Designing a minibinder against a Leptospiraceae NUDIX hydrolase

The most distinctive residue of this site is a phenylalanine on a β-strand of the target, within reach of two of the binder's helices. The target is a NUDIX hydrolase from Leptospiraceae, possibly a single domain of the protein, and the binder is a 68-residue helical miniprotein. All structures and binding changes here come from a computer model of the interface, and none has been measured.

Target sequence: MIDFFVKKKGLRVRVAALIQDAKGKVLLIQQKKNTSGYWLLPGGGIEFGESAEEALKRELKEELDLEVTKSSFLLVNESIDPNRKRHLIQLVFLVQVKALLPKLNPKEKAISGFGYFTNVEIQKMDLRPDIKEYFKKKKRNPSIYLSSNWVAES

Starting binder: SDDDEDAADEAELRRFQEIVARAKEKGESLAPYAASMQSFFQRMARKGKRDEALQKLFEEFMLLESEN

Predicted structure:
Amino acid sequence: MIDFFVKKKGLRVRVAALIQDAKGKVLLIQQKKNTSGYWLLPGGGIEFGESAEEALKRELKEELDLEVTKSSFLLVNESIDPNRKRHLIQLVFLVQVKALLPKLNPKEKAISGFGYFTNVEIQKMDLRPDIKEYFKKKKRNPSIYLSSNWVAES
Amino acid sequence: SDDDEDAADEAELRRFQEIVARAKEKGESLAPYAASMQSFFQRMARKGKRDEALQKLFEEFMLLESEN
């Protein structure tokens, strides 16, 4: 029996894409859970032997059929579950894509929707990991490291 | 059937194209149509439909919605 669902101490590393339209609205995807969905930057886990940028291109192609034309590192966020059982490192990249409208992969049944949202709209959403602070304030020298609260499982 | 569904999708695309063109011509808000257009784009994305016309309409919608 595979024990990955009960493994409590795994460090996870994922990449995430900050993709913006011409007005600065941010692409988010919705993942459905039992009661309601939550929102996140598109992306996914880094596979063994692949670079972060390779993972970024692969995940955007697989989930959304989006073609990356330019990427640059933006920030890293770290989220640690209060029970110390989950630990996430997320590498966030500023990403430009060839065309903004995604195609959802039917095999990705957890993804229930997408949208482009303003910073104000993002403040009202269930964003996970919770990096809403990044969208709330403009900074002259934005931090490249964010520590954010783990959002408890519903 | 798939053919009937495709024809309905094409008709809906054409209808929204006319709505956007009229809104641009008259300087009118897309607010009355925003929910239905958002739903349309969600359905097309889930079906894996994306062509140049749909992409152009989406970008026009996002631009006009942002200005209102």

That phenylalanine is F114, in a strand running through S112, G113, G115 and Y116. The site also includes a largely nonpolar target loop from A99 to L104, with D65 nearby and D21, K23 and K25 toward one end. The binder meets this surface with its second helix, its third helix and the loop between them. Each variant is built on, and compared with, the best design up to that point, which I call the working design.

Variant 1. F41L and E67T go in together. Binder F41, in the second helix, only grazes target F114, while E67, at the binder's tail, forms a salt bridge with target K23. Predicted affinity decreases sharply, and both mutations are dropped. The model finds no reliable binding arrangement, so there are no new contacts to read. Threonine gives up the charge pair and leucine gives up an aromatic ring, and either loss could be responsible.

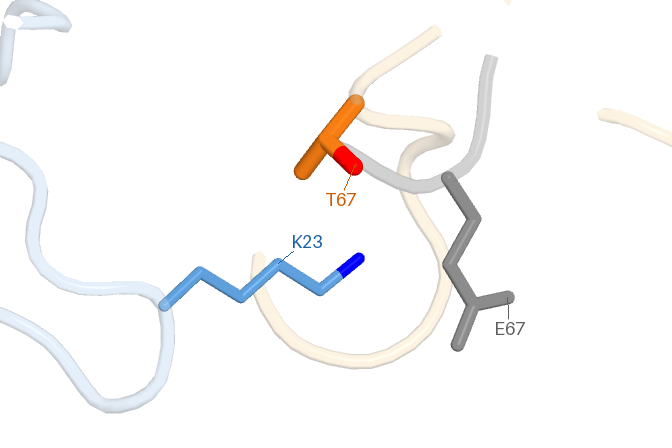
E67T beside target K23, with the old side chain in gray, the new one in orange and target residues in blue. Dashes in these pictures mark polar contacts in a single prediction; some don't hold up in repeat predictions, and the text doesn't count them.

Variant 2. F41R is paired with E59K. The binder's F41 brushes target F114, and its E59, in the third helix, brushes target L100. The calculation strongly disfavors the pair and cannot place the binder with confidence. Both mutations put positive charge near nonpolar target side chains, which may be costly, but their effects cannot be separated.

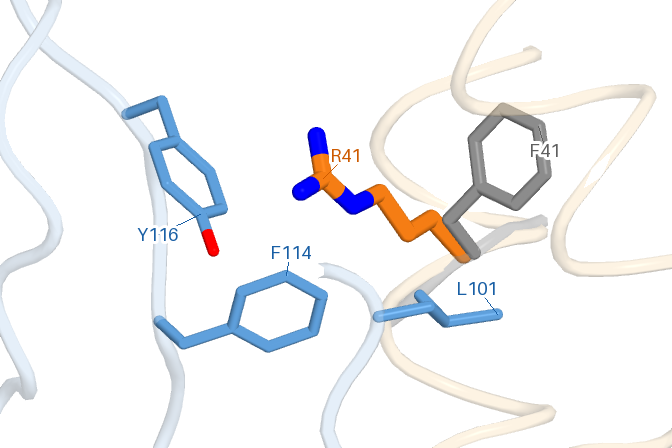
F41R near target L101, F114 and Y116, with the variant superimposed on the earlier design's pose.

Variant 3. A45N changes a second-helix residue that rests against target L104 and F114 and shares a backbone-to-backbone hydrogen bond with L104. Computed binding goes down steeply, and alanine stays. No dependable complex emerges. A likely reason is that asparagine brings a polar amide into a greasy spot, where it would shed water without finding good hydrogen-bond partners.

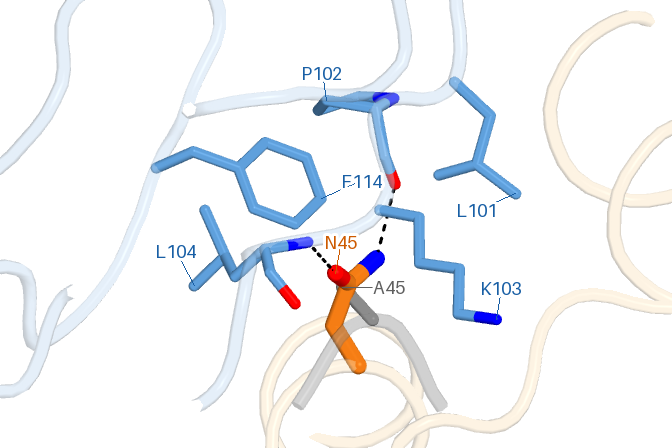
A45N among target L101, P102, K103, L104 and F114.

Variant 4. E59M replaces the binder glutamate that lies at the edge of contact with target L100. This variant underperforms in silico and is set aside. Methionine does pack against L100, but binder L54 loses its contact with target L101, and binder Q55 loses its contact with target A99. The local gain seems to come with a small shift in how the third helix sits.

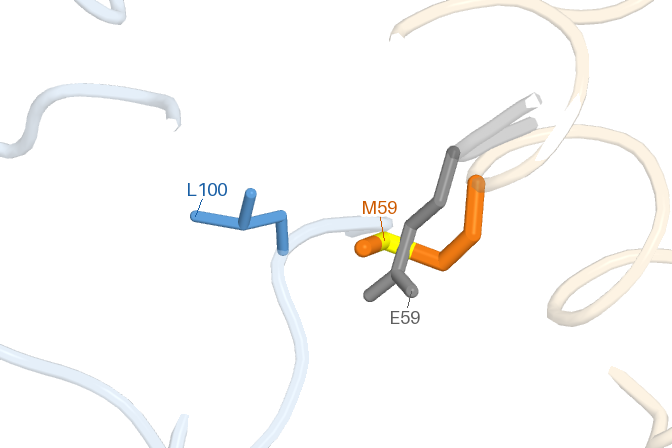
E59M next to target L100.

Variant 5. R46K alters a second-helix arginine that hydrogen-bonds to the backbone of target S112. Predicted affinity is essentially unchanged, so the working design keeps arginine. Lysine makes no such bond and only skims target L104 and S112. That hydrogen bond therefore looks dispensable, at least when another long, positive side chain fills the position.

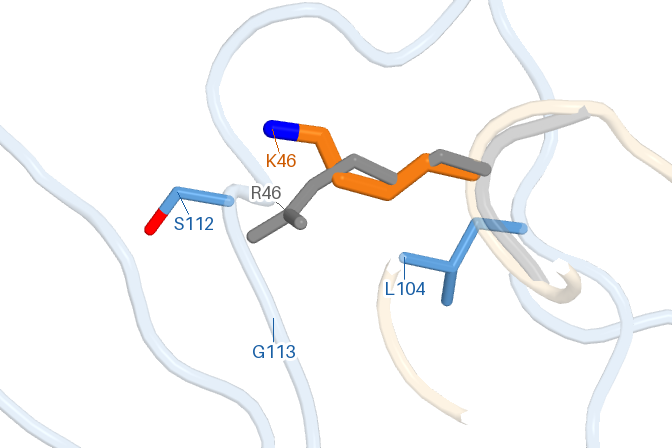
R46K with target L104, S112 and G113.

Variant 6. F41N comes with K49Y. Binder F41 has only its light touch on target F114, and K49, in the loop between the helices, has a similarly faint one on target K103. The result is expected to be a much weaker binder and is discarded. It has no trustworthy pose, and these marginal contacts do not explain so large a drop.

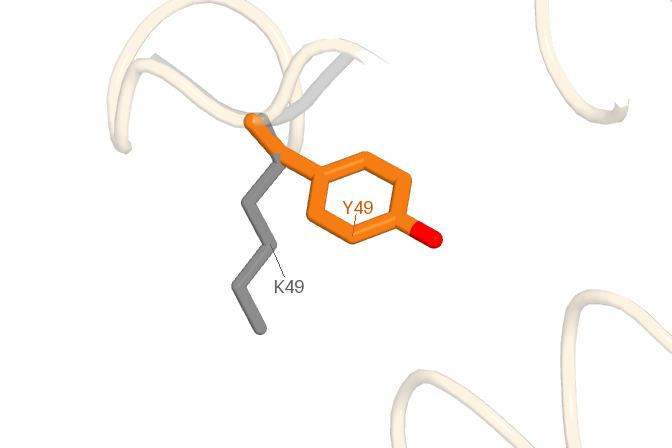
K49Y, with the variant superimposed on the earlier design's pose and no target residue close enough to draw.

Variant 7. R50K changes a well-connected residue in the binder's loop. The arginine forms a salt bridge with target D65, hydrogen-bonds to the backbones of D65 and L101, and lies against L101 and K103. Computed binding holds about level, and the mutation is not adopted. Lysine keeps the salt bridge and backbone bond to D65 but loses the rest. Meanwhile, binder Q55 gains a hydrogen bond to the backbone of target L100, and binder E59 packs against that leucine. The charge pair may be the main requirement, or the new contacts may offset the losses.

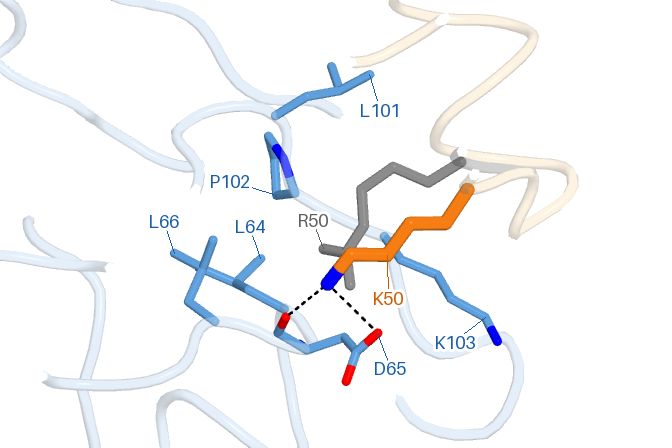
R50K with target L64, D65, L66, L101, P102 and K103.

Variant 8. F41E is combined with G48K. Binder F41 sits at the fringe of target F114, and the loop glycine barely reaches target K103. Predicted affinity falls a long way, with no credible docking, and neither mutation is kept. Lysine could repel K103 or strain a turn that needs glycine. Still, four different replacements for F41 have now accompanied large drops. The ring may support the binder's own fold, though it is never changed alone.

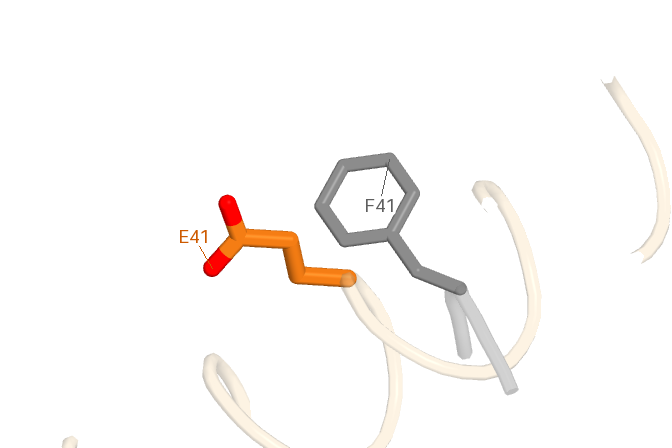
F41E, with the variant superimposed on the earlier design's pose and no target residue near enough to show.

Variant 9. E59Y puts an aromatic ring in place of the binder glutamate that grazes target L100. The calculation disfavors it, so glutamate remains. Tyrosine finds no consistent partner on the target. As with methionine, binder L54 and Q55 lose their packing on target L101 and A99, respectively.

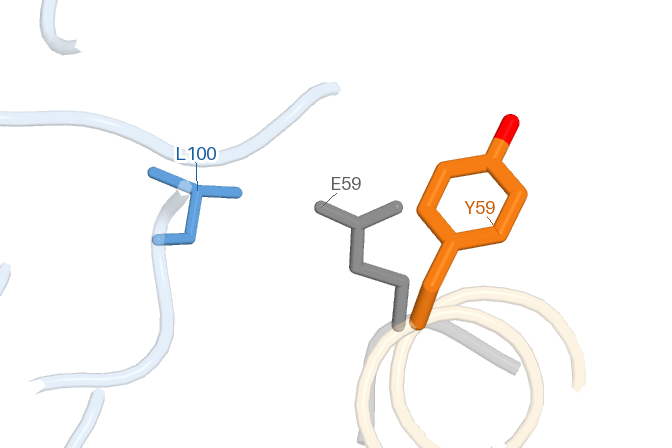
E59Y next to target L100.

Variant 10. M62Y changes a third-helix methionine that packs against target D21 and Y116. In silico, the variant underperforms badly and is rejected. The model cannot settle on a bound position. A rigid, bulky ring probably does not fit a space that the flexible methionine can adapt to.

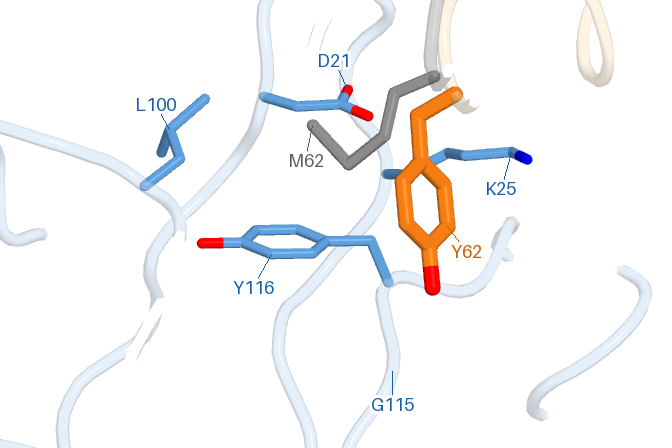
M62Y among target D21, K25, L100, G115 and Y116.

Variant 11. E59S and S66Y both fall in the binder's third helix, where E59 skims target L100 and S66 rests against target K23. Computed binding goes down, and the working design stands. S59 has no stable target contact, and Y66 hardly reaches K23. Binder L54 and Q55 lose the same packing as in variants 4 and 9. Since side chains as different as methionine, tyrosine and serine share this pattern, the loss of glutamate is the likely cause, perhaps because it helps position the helix. S66Y may also contribute.

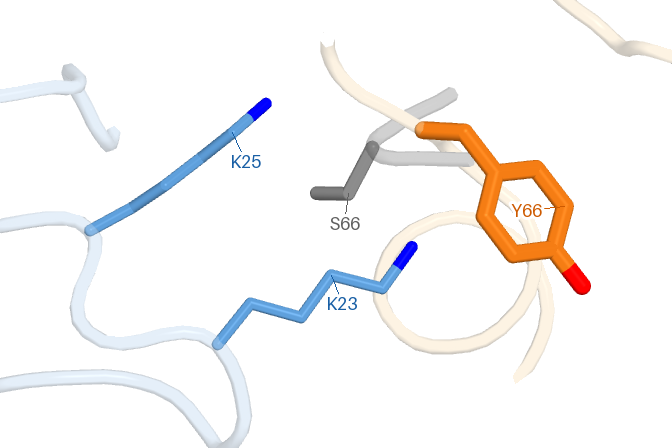
S66Y near target K23 and K25.

Variant 12. F58I replaces a third-helix phenylalanine nestled among target L100, L101, F114 and Y116. Predicted affinity decreases drastically, so phenylalanine is retained. No convincing complex is found. Isoleucine is still hydrophobic, but it is shorter and β-branched, and it probably cannot span the patch from the loop leucines to the strand aromatics.

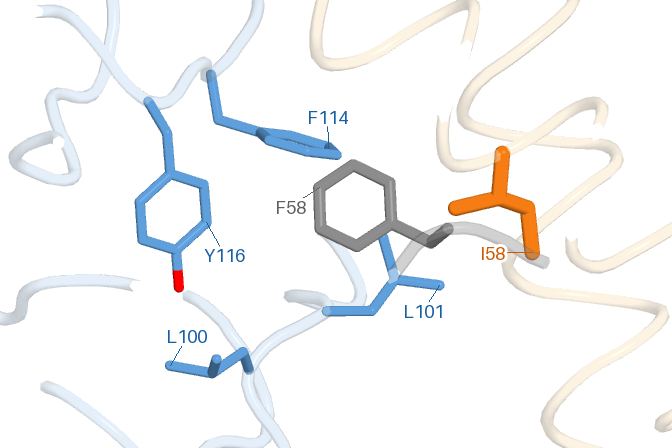
F58I with target L100, L101, F114 and Y116.

Variant 13. L63W enlarges a third-helix residue that only just meets target K23. The calculation shows no real preference, and leucine stays. Tryptophan packs against target A22 and K23, but the salt bridge between binder E65 and target K25 disappears. The gain and loss may roughly cancel at this edge of the site.

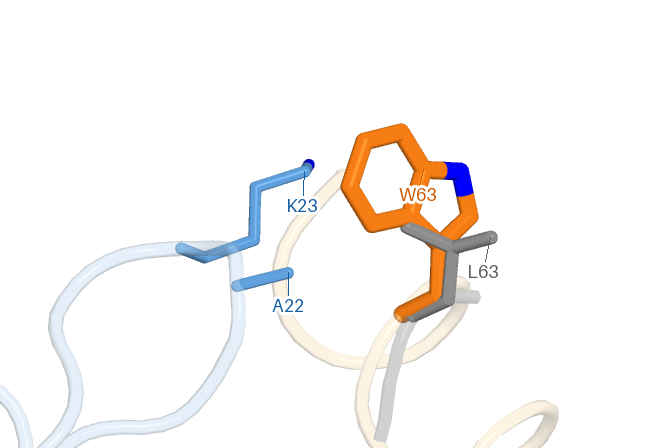
L63W beside target A22 and K23.

Variant 14. R46N shortens the binder residue that hydrogen-bonds to the backbone of target S112. The variant is expected to be a weaker binder and goes no further. Asparagine nevertheless keeps that bond. Lysine lost it at no apparent cost in variant 5, so length or positive charge seems to matter more here than the bond itself.

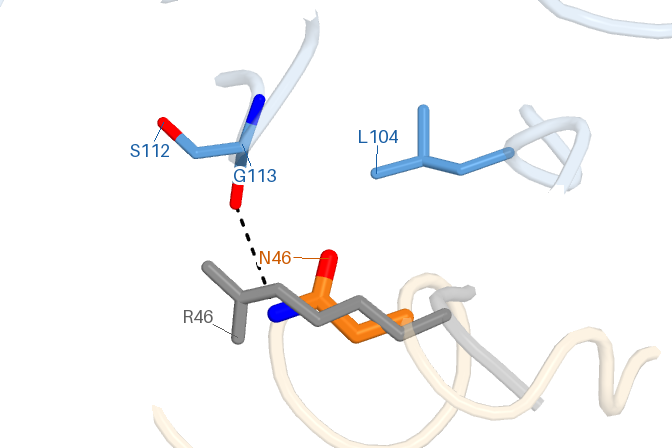
R46N with target L104, S112 and G113.

Variant 15. M62L swaps the binder methionine lying against target D21 and Y116 for a branched side chain of similar size. The calculation favors it, and it becomes the working design. Leucine keeps the Y116 packing, gives up D21 and gains a backbone hydrogen bond with target K25. Binder F41 now packs against target L101, and binder E59 against target L100. Together with the tyrosine result, this suggests that a compact aliphatic group lets the helix seat more snugly.

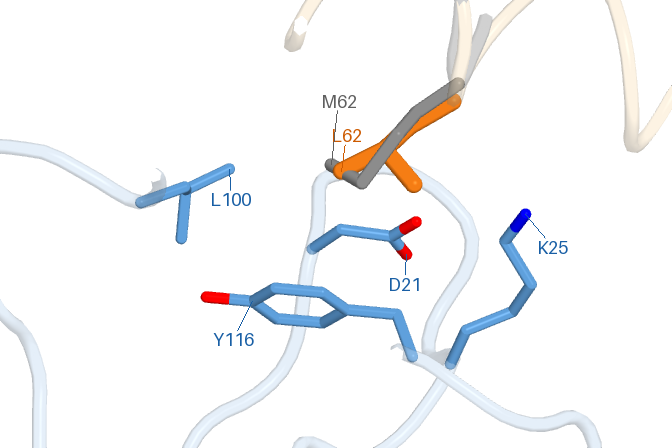
M62L among target D21, K25, L100 and Y116.

Variant 16. Q42N and R46K are added to the L62 design, both in the second helix. Binder Q42 packs against target F114 and hydrogen-bonds to its backbone, while R46 bonds to the backbone of target S112. Predicted affinity increases, and both mutations are carried forward. N42 preserves both interactions with F114 and adds packing on target G113. K46 lies against target L104 and S112, while the packing recently gained by binder F41 and E59 is lost. The shorter amide may draw the helix closer to the strand. R46K was neutral earlier, which hints at Q42N as the source, but neither is tested alone in this background.

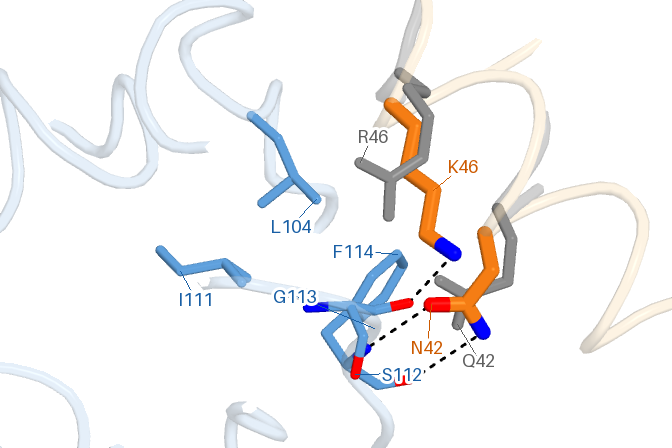
Q42N and R46K with target L104, I111, S112, G113 and F114.

Variant 17. A45F is introduced along with K46R, which restores the original arginine. Binder A45 contacts target L104 and F114 and has the backbone hydrogen bond to L104, and K46 rests on target L104 and S112. This variant outperforms in silico and takes over as the working design. F45 loses the backbone bond but reaches into a pocket lined by target L64, P102, K103, L104, I111, G113 and F114. R46 packs against S112 and again bonds to its backbone. Binder F41 also gains packing on target F114, and binder L54 on target L101. Filling a mostly nonpolar pocket is the plausible explanation, although the arginine's share is not isolated.

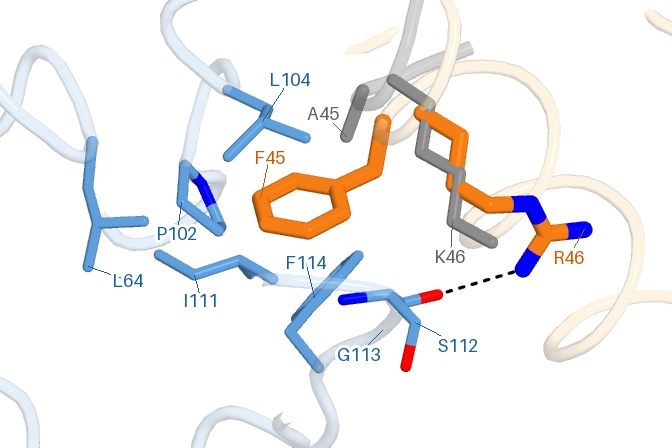
A45F and K46R with target L64, P102, L104, I111, S112, G113 and F114.

Variant 18. N42V and F45V place two valines in the second helix. Binder N42 packs against target F114 and bonds to its backbone, and F45 occupies the pocket beside it. Computed binding goes down, and the working design is left as it was. V42 still touches F114 but has no side-chain hydrogen bond to offer. V45 recovers the backbone bond with target L104 and packs against L101, P102, L104 and F114, yet no longer reaches L64 or I111. Binder F41 loses its packing on F114, and R46 its bond to S112. An underfilled pocket, the missing amide and valine's poor helix propensity could all contribute.

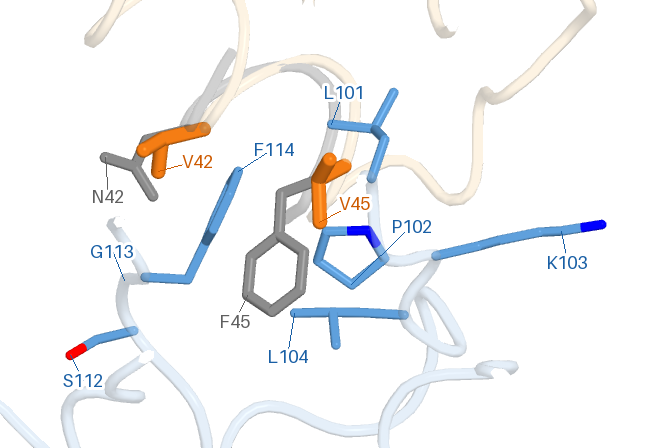
N42V and F45V with target L101, P102, K103, L104, S112, G113 and F114.

The best design overall is variant 17, which differs from the start by Q42N, A45F and M62L. It has a confidently modelled interface and is predicted to bind far better than the starting binder.

Final binder: SDDDEDAADEAELRRFQEIVARAKEKGESLAPYAASMQSFFNRMFRKGKRDEALQKLFEEFLLLESEN

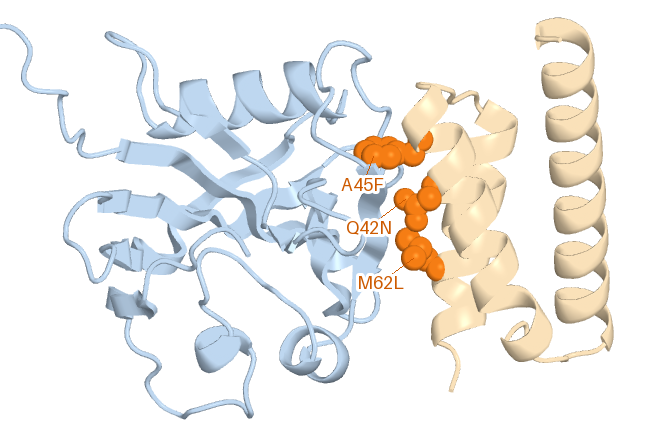
The whole final complex, with the target in pale blue, the binder in pale orange and the side chains that differ from the start as orange spheres.

For this target, the predictions favor a hydrophobic center built around its F114. On the binder, that means phenylalanine at 58 to span target L100, L101, F114 and Y116, and phenylalanine at 45 to reach toward target L64 and I111. Leucine at 62 suits the surface formed by target L100 and Y116. Binder F41 is worth keeping too, although the evidence comes only from double mutations.

Around that center, the favored design uses the amides of Q38 and N42 to hydrogen-bond to the target's F114 backbone. It has long, positive side chains at 46, near target S112, and at 50, opposite target D65, with arginine and lysine performing about equally at both. Binder L54 and Q55 cover target L101, and binder E65 pairs with target K25.

The calculations argue against a polar amide at 45, a short neutral residue at 46, isoleucine at 58, a bulky ring at 62 and replacing E59, despite its slight contact. Extra bulk at 63 brings no predicted benefit.